# Changes to an antibody Fv against a Chloroflexota glutaredoxin family protein

The target was a glutaredoxin family protein from a Chloroflexota bacterium.

Target sequence: MPHEVVLYVAEGCGLCADASRALAALRSAHPFTLTEVDIHTDPELERRYLIEIPVVVVDGLEVARGAIDFLAVRAALGV

Starting Fv, numbered sequentially along each chain: VH: EVKLVESGGDLVKPGGSLKLSCAASGFTFSEYLMSWVRQTPDKRLEWVATIYFDGGRKYYPDSVKGRFTISRDNAKNTLYLQIDSLKSEDTAIYFCARTHSGVDFKYWGQGTSVTVSS VL: DIVMTQSPATLSVTPGDRVSLSCRASQTIDDNLHWYQQKSHESPRLLIKFASTLLSGIPSRFSGSGSGSDFTLSINSVEPEDVGVYYCQNTYRLPFTFGGGTKLEIK

Predicted complex (target, then binder):
């Protein structure tokens, strides 16, 4: 089963755009599913993640937030 | 160097209004969420508002909702807090703080004092 | 709202003492707990973020531990400059809430 990656984001967040681009590039080289979730679509996500975005979750476990450490993301993916 | 400088604090009567300002420099203001935190005379800290990057989304605790309005002018690198229907409980030092991804309340201004007294 | 409870309210110590300050959340908040120091007539200063991450420039005698709902700030050898009030803060979800503070003073 490929890894499942969720990226929590919001519009206007520059770090979110950077993380989205980097994950797309990583995905082109290493298969995993990627779902981007806008935190403003769910009031509970908004309350939880407002000041933490972007947040990277791999297989249900938060592995990075803010200025994303892609060494941590790659480690979680086994790549 | 990141600097945040609050102004506009004053002595006001209950029911009055006041507008606080926070001048920001040393960083790209529009890239950050901004917050107001107050400290009451008993030294308790209370978060009172956060505003989104473009100023379109605003967040408040129930204690001030409906009376406080946070706003920002990204062209002037300035954060505002409009405080209406002032109560004695609003007496506090009001701090401006940069709120960043990773919950970075690292940078605070020196505060501006609001006293509500009849 | 998540209530943050700090104890003790006041801690009187001698320089060189090892001290621990307690912060408890009314529900689990994972590691979304931050510690601040406030000296007289100053704004709060962030010491530790995410329960245990020491900020650059903060002396190594400060450390943080805990997760879930029970957190500790430790100073392994108190210095006179450490006098002040220490606050914990929840940022697990809105509204962000602070503990009532622990005042650290020298005997």
């Amino acid at each position: 089963m490929p890894h499942e990656v969720v990226l929590y984001v919001a519009e206007g967040c520059g770090l979110c755009a950077d993380a989205s681009r980097a994950l797309a590039a990583l995905r082109s080289a290493h298969p995993f599913t990627l779902t981007e979730v806008d935190i403003h679509t769910d009031p509970e996500l908004e309350r939880r993640y407002l000041i933490e975005i972007p947040v990277v979750v791999v297989d249900g476990l938060e592995v990075a937030r803010g200025a994303i450490d892609f060494l941590a993301v790659r480690a979680a993916l086994g790549v | 160097e990141v600097k945040l400088v609050e102004s506009g604090g004053d002595l006001v009567k209950p029911g009055g209004s006041l507008k606080l300002s926070c001048a920001a420099s040393g960083f790209t203001f529009s890239e950050y969420l901004m917050s107001w935190v107050r400290q009451t005379p008993d030294k308790r800290l209370e978060w009172v508002a956060t505003i989104y990057f473009d100023g379109g989304r605003k967040y408040y605790p129930d204690s001030v909702k409906g009376r406080f309005t946070i706003s920002r002018d990204n062209a002037k690198n300035t954060l505002y807090l409009q405080i209406d229907s002032l109560k004695s409980e609003d007496t506090a030092i009001y701090f401006c703080a940069r709120t960043h991804s990773g919950v970075d309340f690292k940078y605070w201004g020196q505060g501006t004092s609001v006293t509500v007294s009849s | 709202d998540i209530v943050m409870t700090q104890s003790p309210a006041t801690l009187s110590v001698t320089p060189g003492d090892r001290v621990s300050l307690s912060c408890r959340a009314s529900q689990t908040i994972d590691d979304n707990l931050h510690w601040y120091q406030q000296k007289s007539h100053e704004s709060p200063r962030l010491l530790i973020k995410f329960a245990s991450t020491l900020l650059s420039g903060i002396p190594s005698r400060f450390s943080g531990s805990g997760s879930g709902s029970d957190f500790t700030l430790s100073i392994n050898s108190v210095e006179p400059e450490d006098v002040g009030v220490y606050y914990c803060q929840n940022t697990y979800r809105l509204p962000f809430t602070f503990g009532g503070g622990t005042k650290l003073e020298i005997k």

All structures and binding outcomes here were computed predictions, not laboratory measurements.

## Light Arg93Glu

Light Arg93Glu, in CDR-L3, was predicted to be neutral. The arginine had formed a salt bridge with target Glu44 while lying against the like-charged Arg47. Glutamate kept that packing and paired with Arg47 instead, so the exchange of partners may have evened out. The starting design remained the baseline.

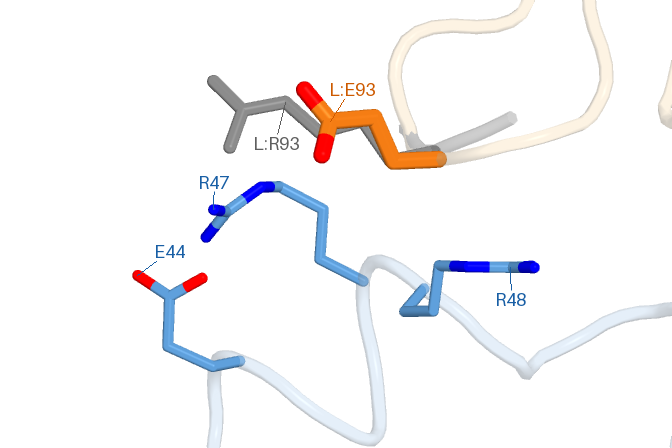
Light Arg93Glu near target Glu44, Arg47 and Arg48, with the old side chain gray, the new one orange and target residues blue. These views use one predicted model apiece and draw its polar contacts as dashes; some don't hold up in repeat predictions, and the text doesn't count them.

## Heavy Tyr59Gly and Ser101Lys

Together, heavy Tyr59Gly and Ser101Lys were expected to hurt, and neither was kept. In CDR-H2, Tyr59 had hydrogen-bonded to target Glu46 and rested against Leu50, which glycine could not do. Lys101, in CDR-H3, only grazed target Arg65 and Asp69. The binder shifted, and heavy Tyr52 lost its hold on target His40. Either change could have been responsible.

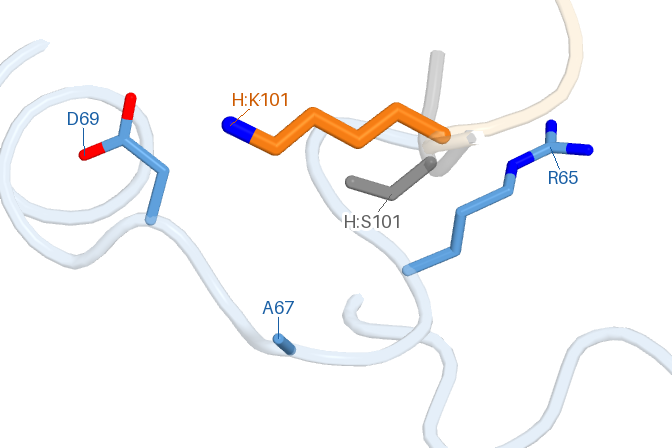
Heavy Ser101Lys near target Arg65, Ala67 and Asp69, with the old binder laid onto the new pose.

## Light Thr91Gly and Arg93Ala

Light Thr91Gly with Arg93Ala was predicted to be strongly deleterious. Trimming these CDR-L3 side chains removed the groups that had touched target Ile51, Glu44 and Arg47. Lost packing was a plausible cause, but the variant had no reliable pose to inspect. The baseline stood.

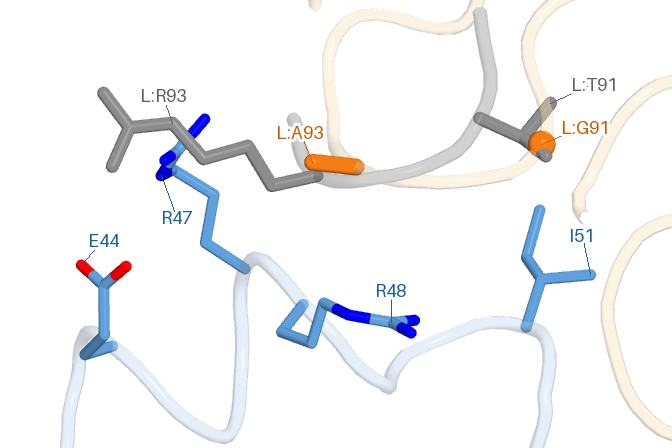
Light Arg93Ala and Thr91Gly with target Glu44, Arg47, Arg48 and Ile51.

## Heavy His100Met and light Asp30Glu

Heavy His100Met plus light Asp30Glu was expected to help, and the pair entered the baseline. In CDR-L1, the longer glutamate reached a salt bridge with target Arg48, although it also approached the acidic Glu62. Met100 touched target Leu15 more lightly than histidine had, while neighboring heavy Ser101 gained packing and hydrogen bonds with target Ile51. Either region could have supplied the benefit.

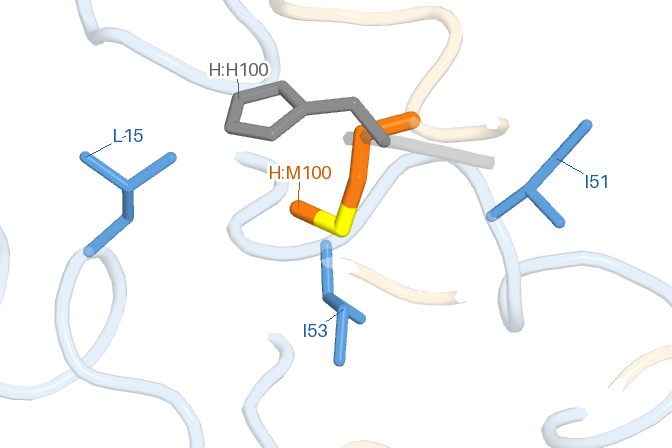
Heavy His100Met with target Leu15, Ile51 and Ile53.

## Heavy Asp104Thr

Heavy Asp104Thr was predicted to be deleterious and was dropped. Neither side chain made steady contact with the target, so the effect was probably indirect, through the shape of CDR-H3. Heavy Ser101 lost its packing and a hydrogen bond with target Ile51, and new contact from heavy Thr99 to that residue apparently did not compensate.

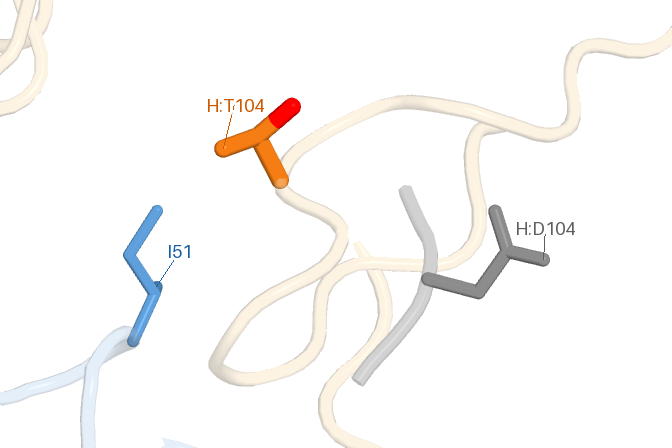
Heavy Asp104Thr and target Ile51, with the old binder laid onto the new pose.

## Heavy Glu31Asp and Asp104Thr, light Asn32Lys

Combining heavy Glu31Asp, heavy Asp104Thr and light Asn32Lys was expected to hurt badly, leaving the baseline unchanged. Asp31, in CDR-H1, merely brushed target Gly14. Lys32 replaced a lightly touching CDR-L1 asparagine and formed salt bridges with target Glu52 and Glu62, but sat near the positive Arg48 and Arg65. Heavy Ser101 again loosened from target Ile51.

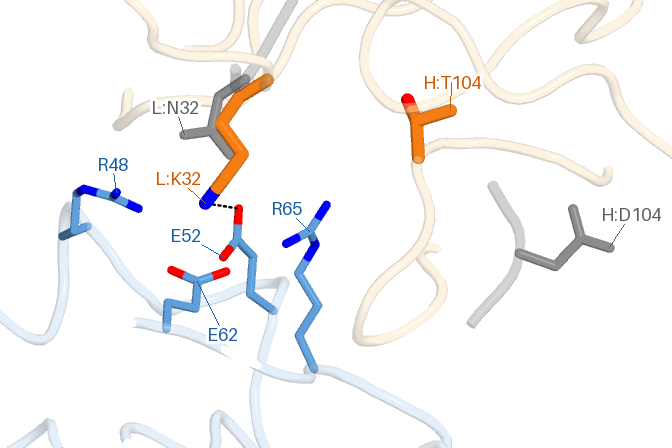
Light Asn32Lys and heavy Asp104Thr with target Arg48, Glu52, Glu62 and Arg65.

## Heavy Glu31Asp and light Asn32Lys

Heavy Glu31Asp and light Asn32Lys were predicted to be deleterious as a pair, though less so than with Asp104Thr. Asp31 found no steady partner, and Lys32 had the same mixed surroundings, where repulsion may have offset its salt bridges. Packing was also lost between heavy Ser101 and target Ile51, and between heavy Val103 and target Gly66. The baseline held.

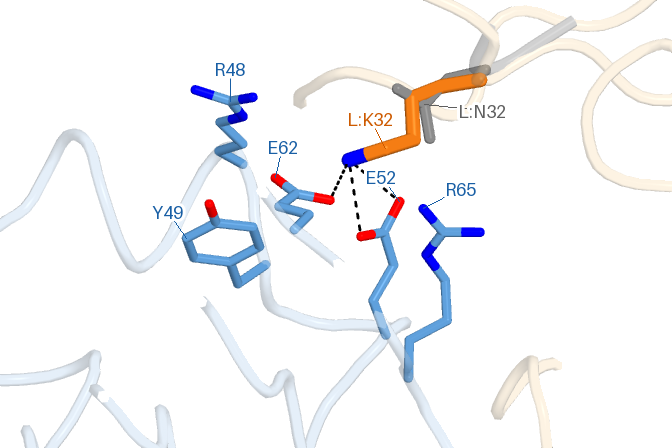
Light Asn32Lys with target Arg48, Tyr49, Glu52, Glu62 and Arg65.

## Heavy Glu31Asp, light Asn32Lys and Arg93Glu

The combination of heavy Glu31Asp, light Asn32Lys and light Arg93Glu was predicted to be beneficial and became the baseline. Lys32 now paired with target Glu52 and hydrogen-bonded to the Arg48 backbone. Asp31 lay against target Gly14 and Leu15, albeit near the like-charged Asp18, and heavy Tyr52 gained a hydrogen bond to the target Leu50 backbone.

Only Arg93Glu separated this variant from the previous one. Glu93 rested on target Arg47 without a salt bridge, so removing positive charge beside the target's arginines may have let Lys32 settle. Since Arg93Glu had been neutral in the starting design, its value seemed to depend on context.

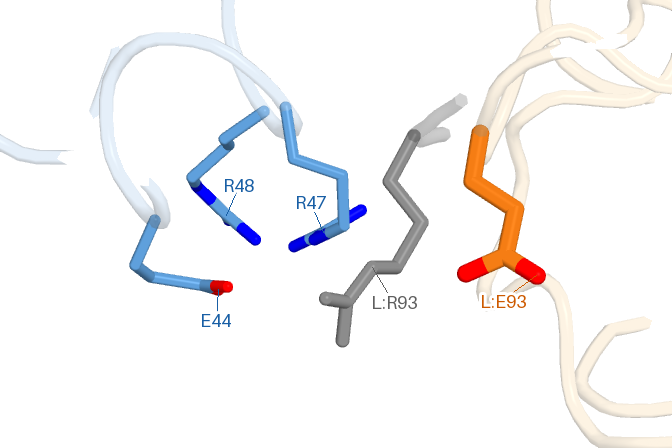
Light Arg93Glu with target Glu44, Arg47 and Arg48.

## Light Phe50Lys and Glu93Phe

Light Phe50Lys with Glu93Phe was expected to hurt considerably and was set aside. The CDR-L2 phenylalanine had lain against target Glu52 and Arg65, whereas lysine lost that packing and put a positive charge beside Arg65. Phe93 contacted target Arg47 and Arg48, but light Lys32 lost its bonds to Glu52 and the Arg48 backbone. Repulsion may have contributed, although neither change was tried alone.

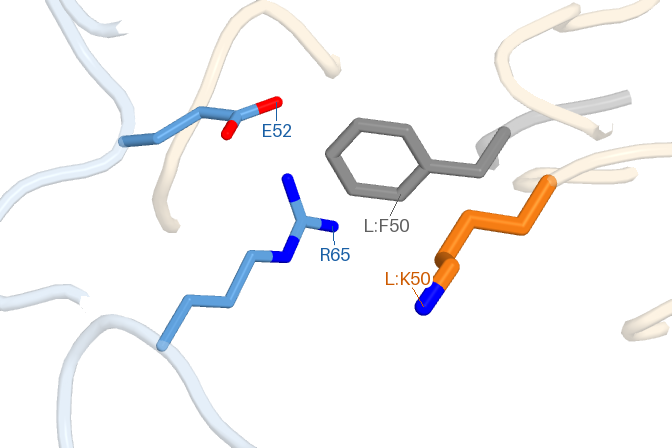
Light Phe50Lys with target Glu52 and Arg65.

## Heavy Tyr52Val and Ser101Gly, light Tyr92Ile

A variant carrying heavy Tyr52Val, heavy Ser101Gly and light Tyr92Ile was predicted to be highly deleterious and was discarded. Tyr52 had spanned target Ala10, His40, Leu50 and Ile53, Tyr92 had held target Arg47, and Ser101 had lightly touched Ile51 and Glu52. Smaller side chains probably could not cover the same surface, but no dependable pose emerged to show which loss mattered.

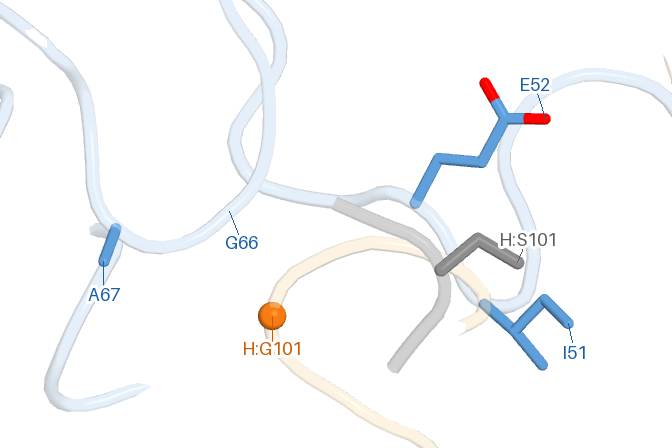
Heavy Ser101Gly with target Ile51, Glu52, Gly66 and Ala67, the variant laid onto the earlier design's pose.

## Heavy Gly102Ser

On its own, heavy Gly102Ser was expected to hurt severely, so glycine stayed. Light contact at this CDR-H3 position moved from target Ile51, Glu52 and Arg65 to Gly66 and Ala67. Heavy Tyr52 also lost its Leu50 backbone bond and Ile53 packing on the target. The loop may have needed glycine's small size or backbone freedom.

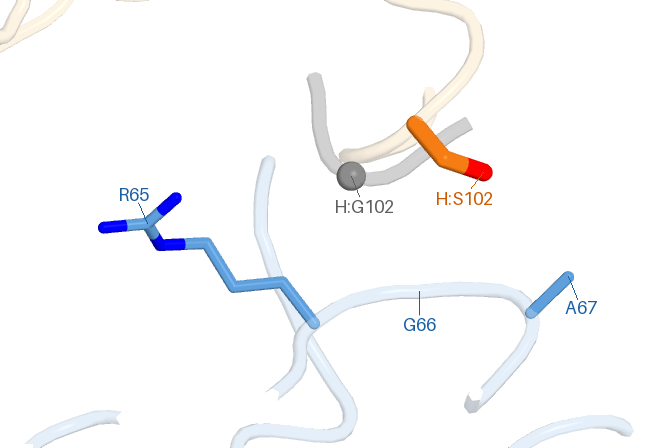
Heavy Gly102Ser with target Arg65, Gly66 and Ala67.

## Heavy Phe53Leu and Tyr59His

Heavy Phe53Leu and Tyr59His, both in CDR-H2, were predicted to be strongly deleterious together and were not retained. Leucine still covered target Gly12 and Cys13 but no longer reached Ile53. Histidine touched target Glu46 and Leu50 without the tyrosine's hydrogen bond to Glu46. Both sites may have needed the reach of the original rings.

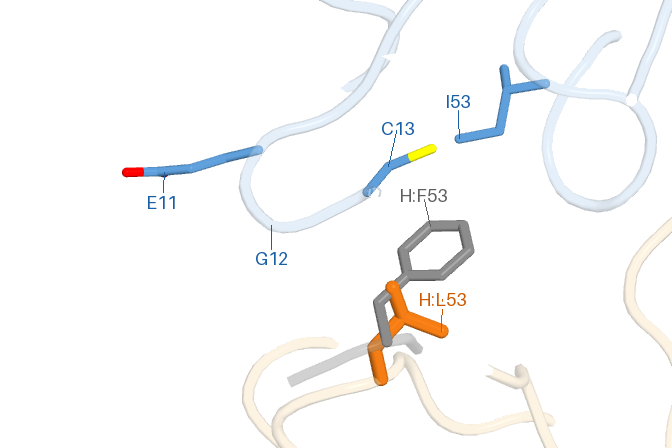
Heavy Phe53Leu with target Glu11, Gly12, Cys13 and Ile53.

## Heavy Leu33Val, light Glu93Met and Phe96Leu

Heavy Leu33Val with light Glu93Met and Phe96Leu was expected to hurt greatly, and the baseline was kept. The shorter Val33 lost contact with target Ile51, while Leu96 kept Ile51 but lost Leu50. Met93 lay against target Arg47 much as glutamate had. Thinner packing around the two hydrophobic target residues was a likely, though unisolated, cause.

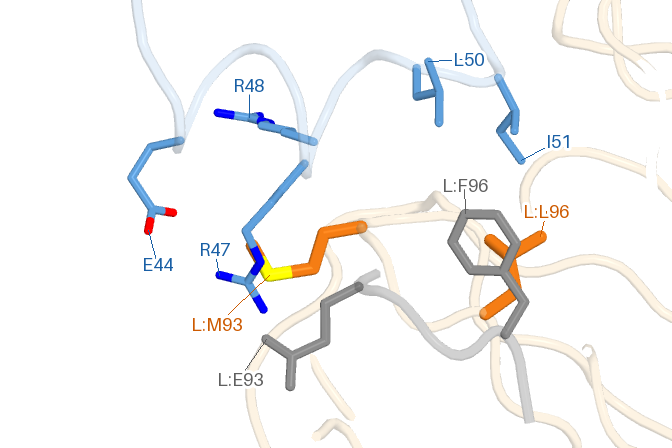
Light Glu93Met and Phe96Leu with target Glu44, Arg47, Arg48, Leu50 and Ile51.

## Heavy Ser101Pro

Heavy Ser101Pro was predicted to be markedly deleterious and was rejected. Proline gained packing against target Leu15 and Gly66 in place of serine's light contact with Ile51 and Glu52. However, its ring restricts the backbone and removes the amide hydrogen, which may have distorted CDR-H3. Heavy Tyr52 also lost contact with target Ile53.

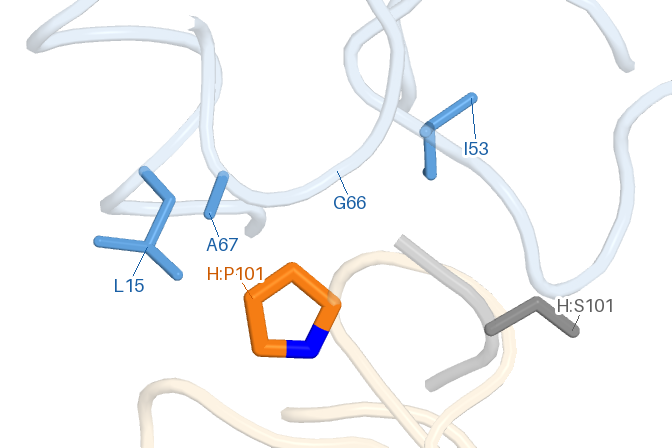
Heavy Ser101Pro with target Leu15, Ile53, Gly66 and Ala67, the old binder laid onto the new pose.

## Heavy Asp54Thr

Heavy Asp54Thr was expected to help and joined the baseline. Both side chains only skimmed target Gly12 from CDR-H2, so direct contacts did not explain the gain. Heavy Asp31 no longer sat close to target Asp18, which may have eased repulsion.

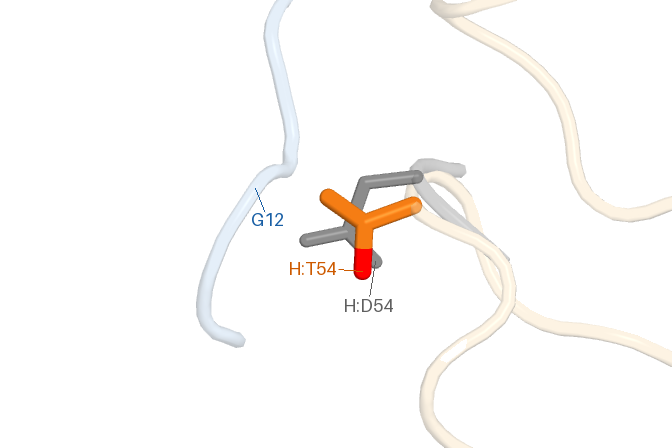
Heavy Asp54Thr beside target Gly12.

## The resulting design and what the target favored

The best design carried heavy Glu31Asp, Asp54Thr and His100Met, with light Asp30Glu, Asn32Lys and Arg93Glu. It was predicted to bind far better than the starting Fv, with a confidently modelled interface.

Final sequence: VH: EVKLVESGGDLVKPGGSLKLSCAASGFTFSDYLMSWVRQTPDKRLEWVATIYFTGGRKYYPDSVKGRFTISRDNAKNTLYLQIDSLKSEDTAIYFCARTMSGVDFKYWGQGTSVTVSS VL: DIVMTQSPATLSVTPGDRVSLSCRASQTIEDKLHWYQQKSHESPRLLIKFASTLLSGIPSRFSGSGSGSDFTLSINSVEPEDVGVYYCQNTYELPFTFGGGTKLEIK

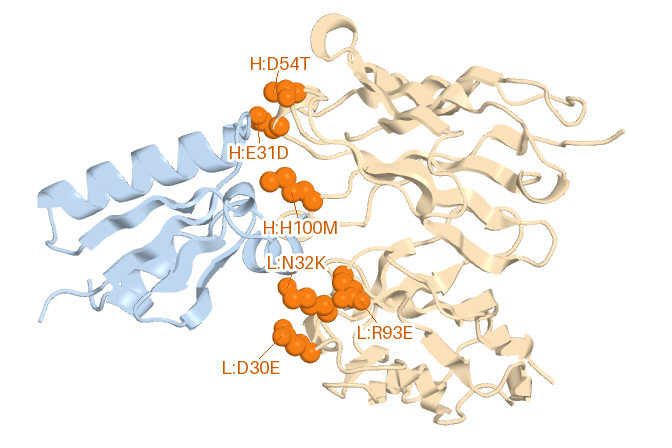
The whole final complex, with the target pale blue, the binder pale orange and side chains that differ from the start as orange spheres.

The predictions favored close packing around target Leu50 and Ile51, supplied by heavy Leu33, Thr99 and Phe105 and light Thr91, Leu94 and Phe96. They also favored aromatics at heavy 52, 53 and 59, covering target Gly12, Cys13, His40 and Ile53 and hydrogen-bonding to Glu46. Light Phe50 and Tyr92 rested against target Arg65 and Arg47, respectively. Variants that shrank these side chains fared worse, although always with several changes at once.

In CDR-H3, the predictions favored keeping heavy Ser101, which bonded to the target Ile51 backbone, along with Gly102 and Asp104. In CDR-H2, they preferred threonine to aspartate at heavy 54. Charges worked as a set, with light Glu30 facing target Arg48, light Lys32 facing Glu52, and light Glu93 beside Arg47. The predictions argued against extra positive charge near the target's arginines, lost bulk around Leu50 and Ile51, and changes that restricted or reshaped CDR-H3.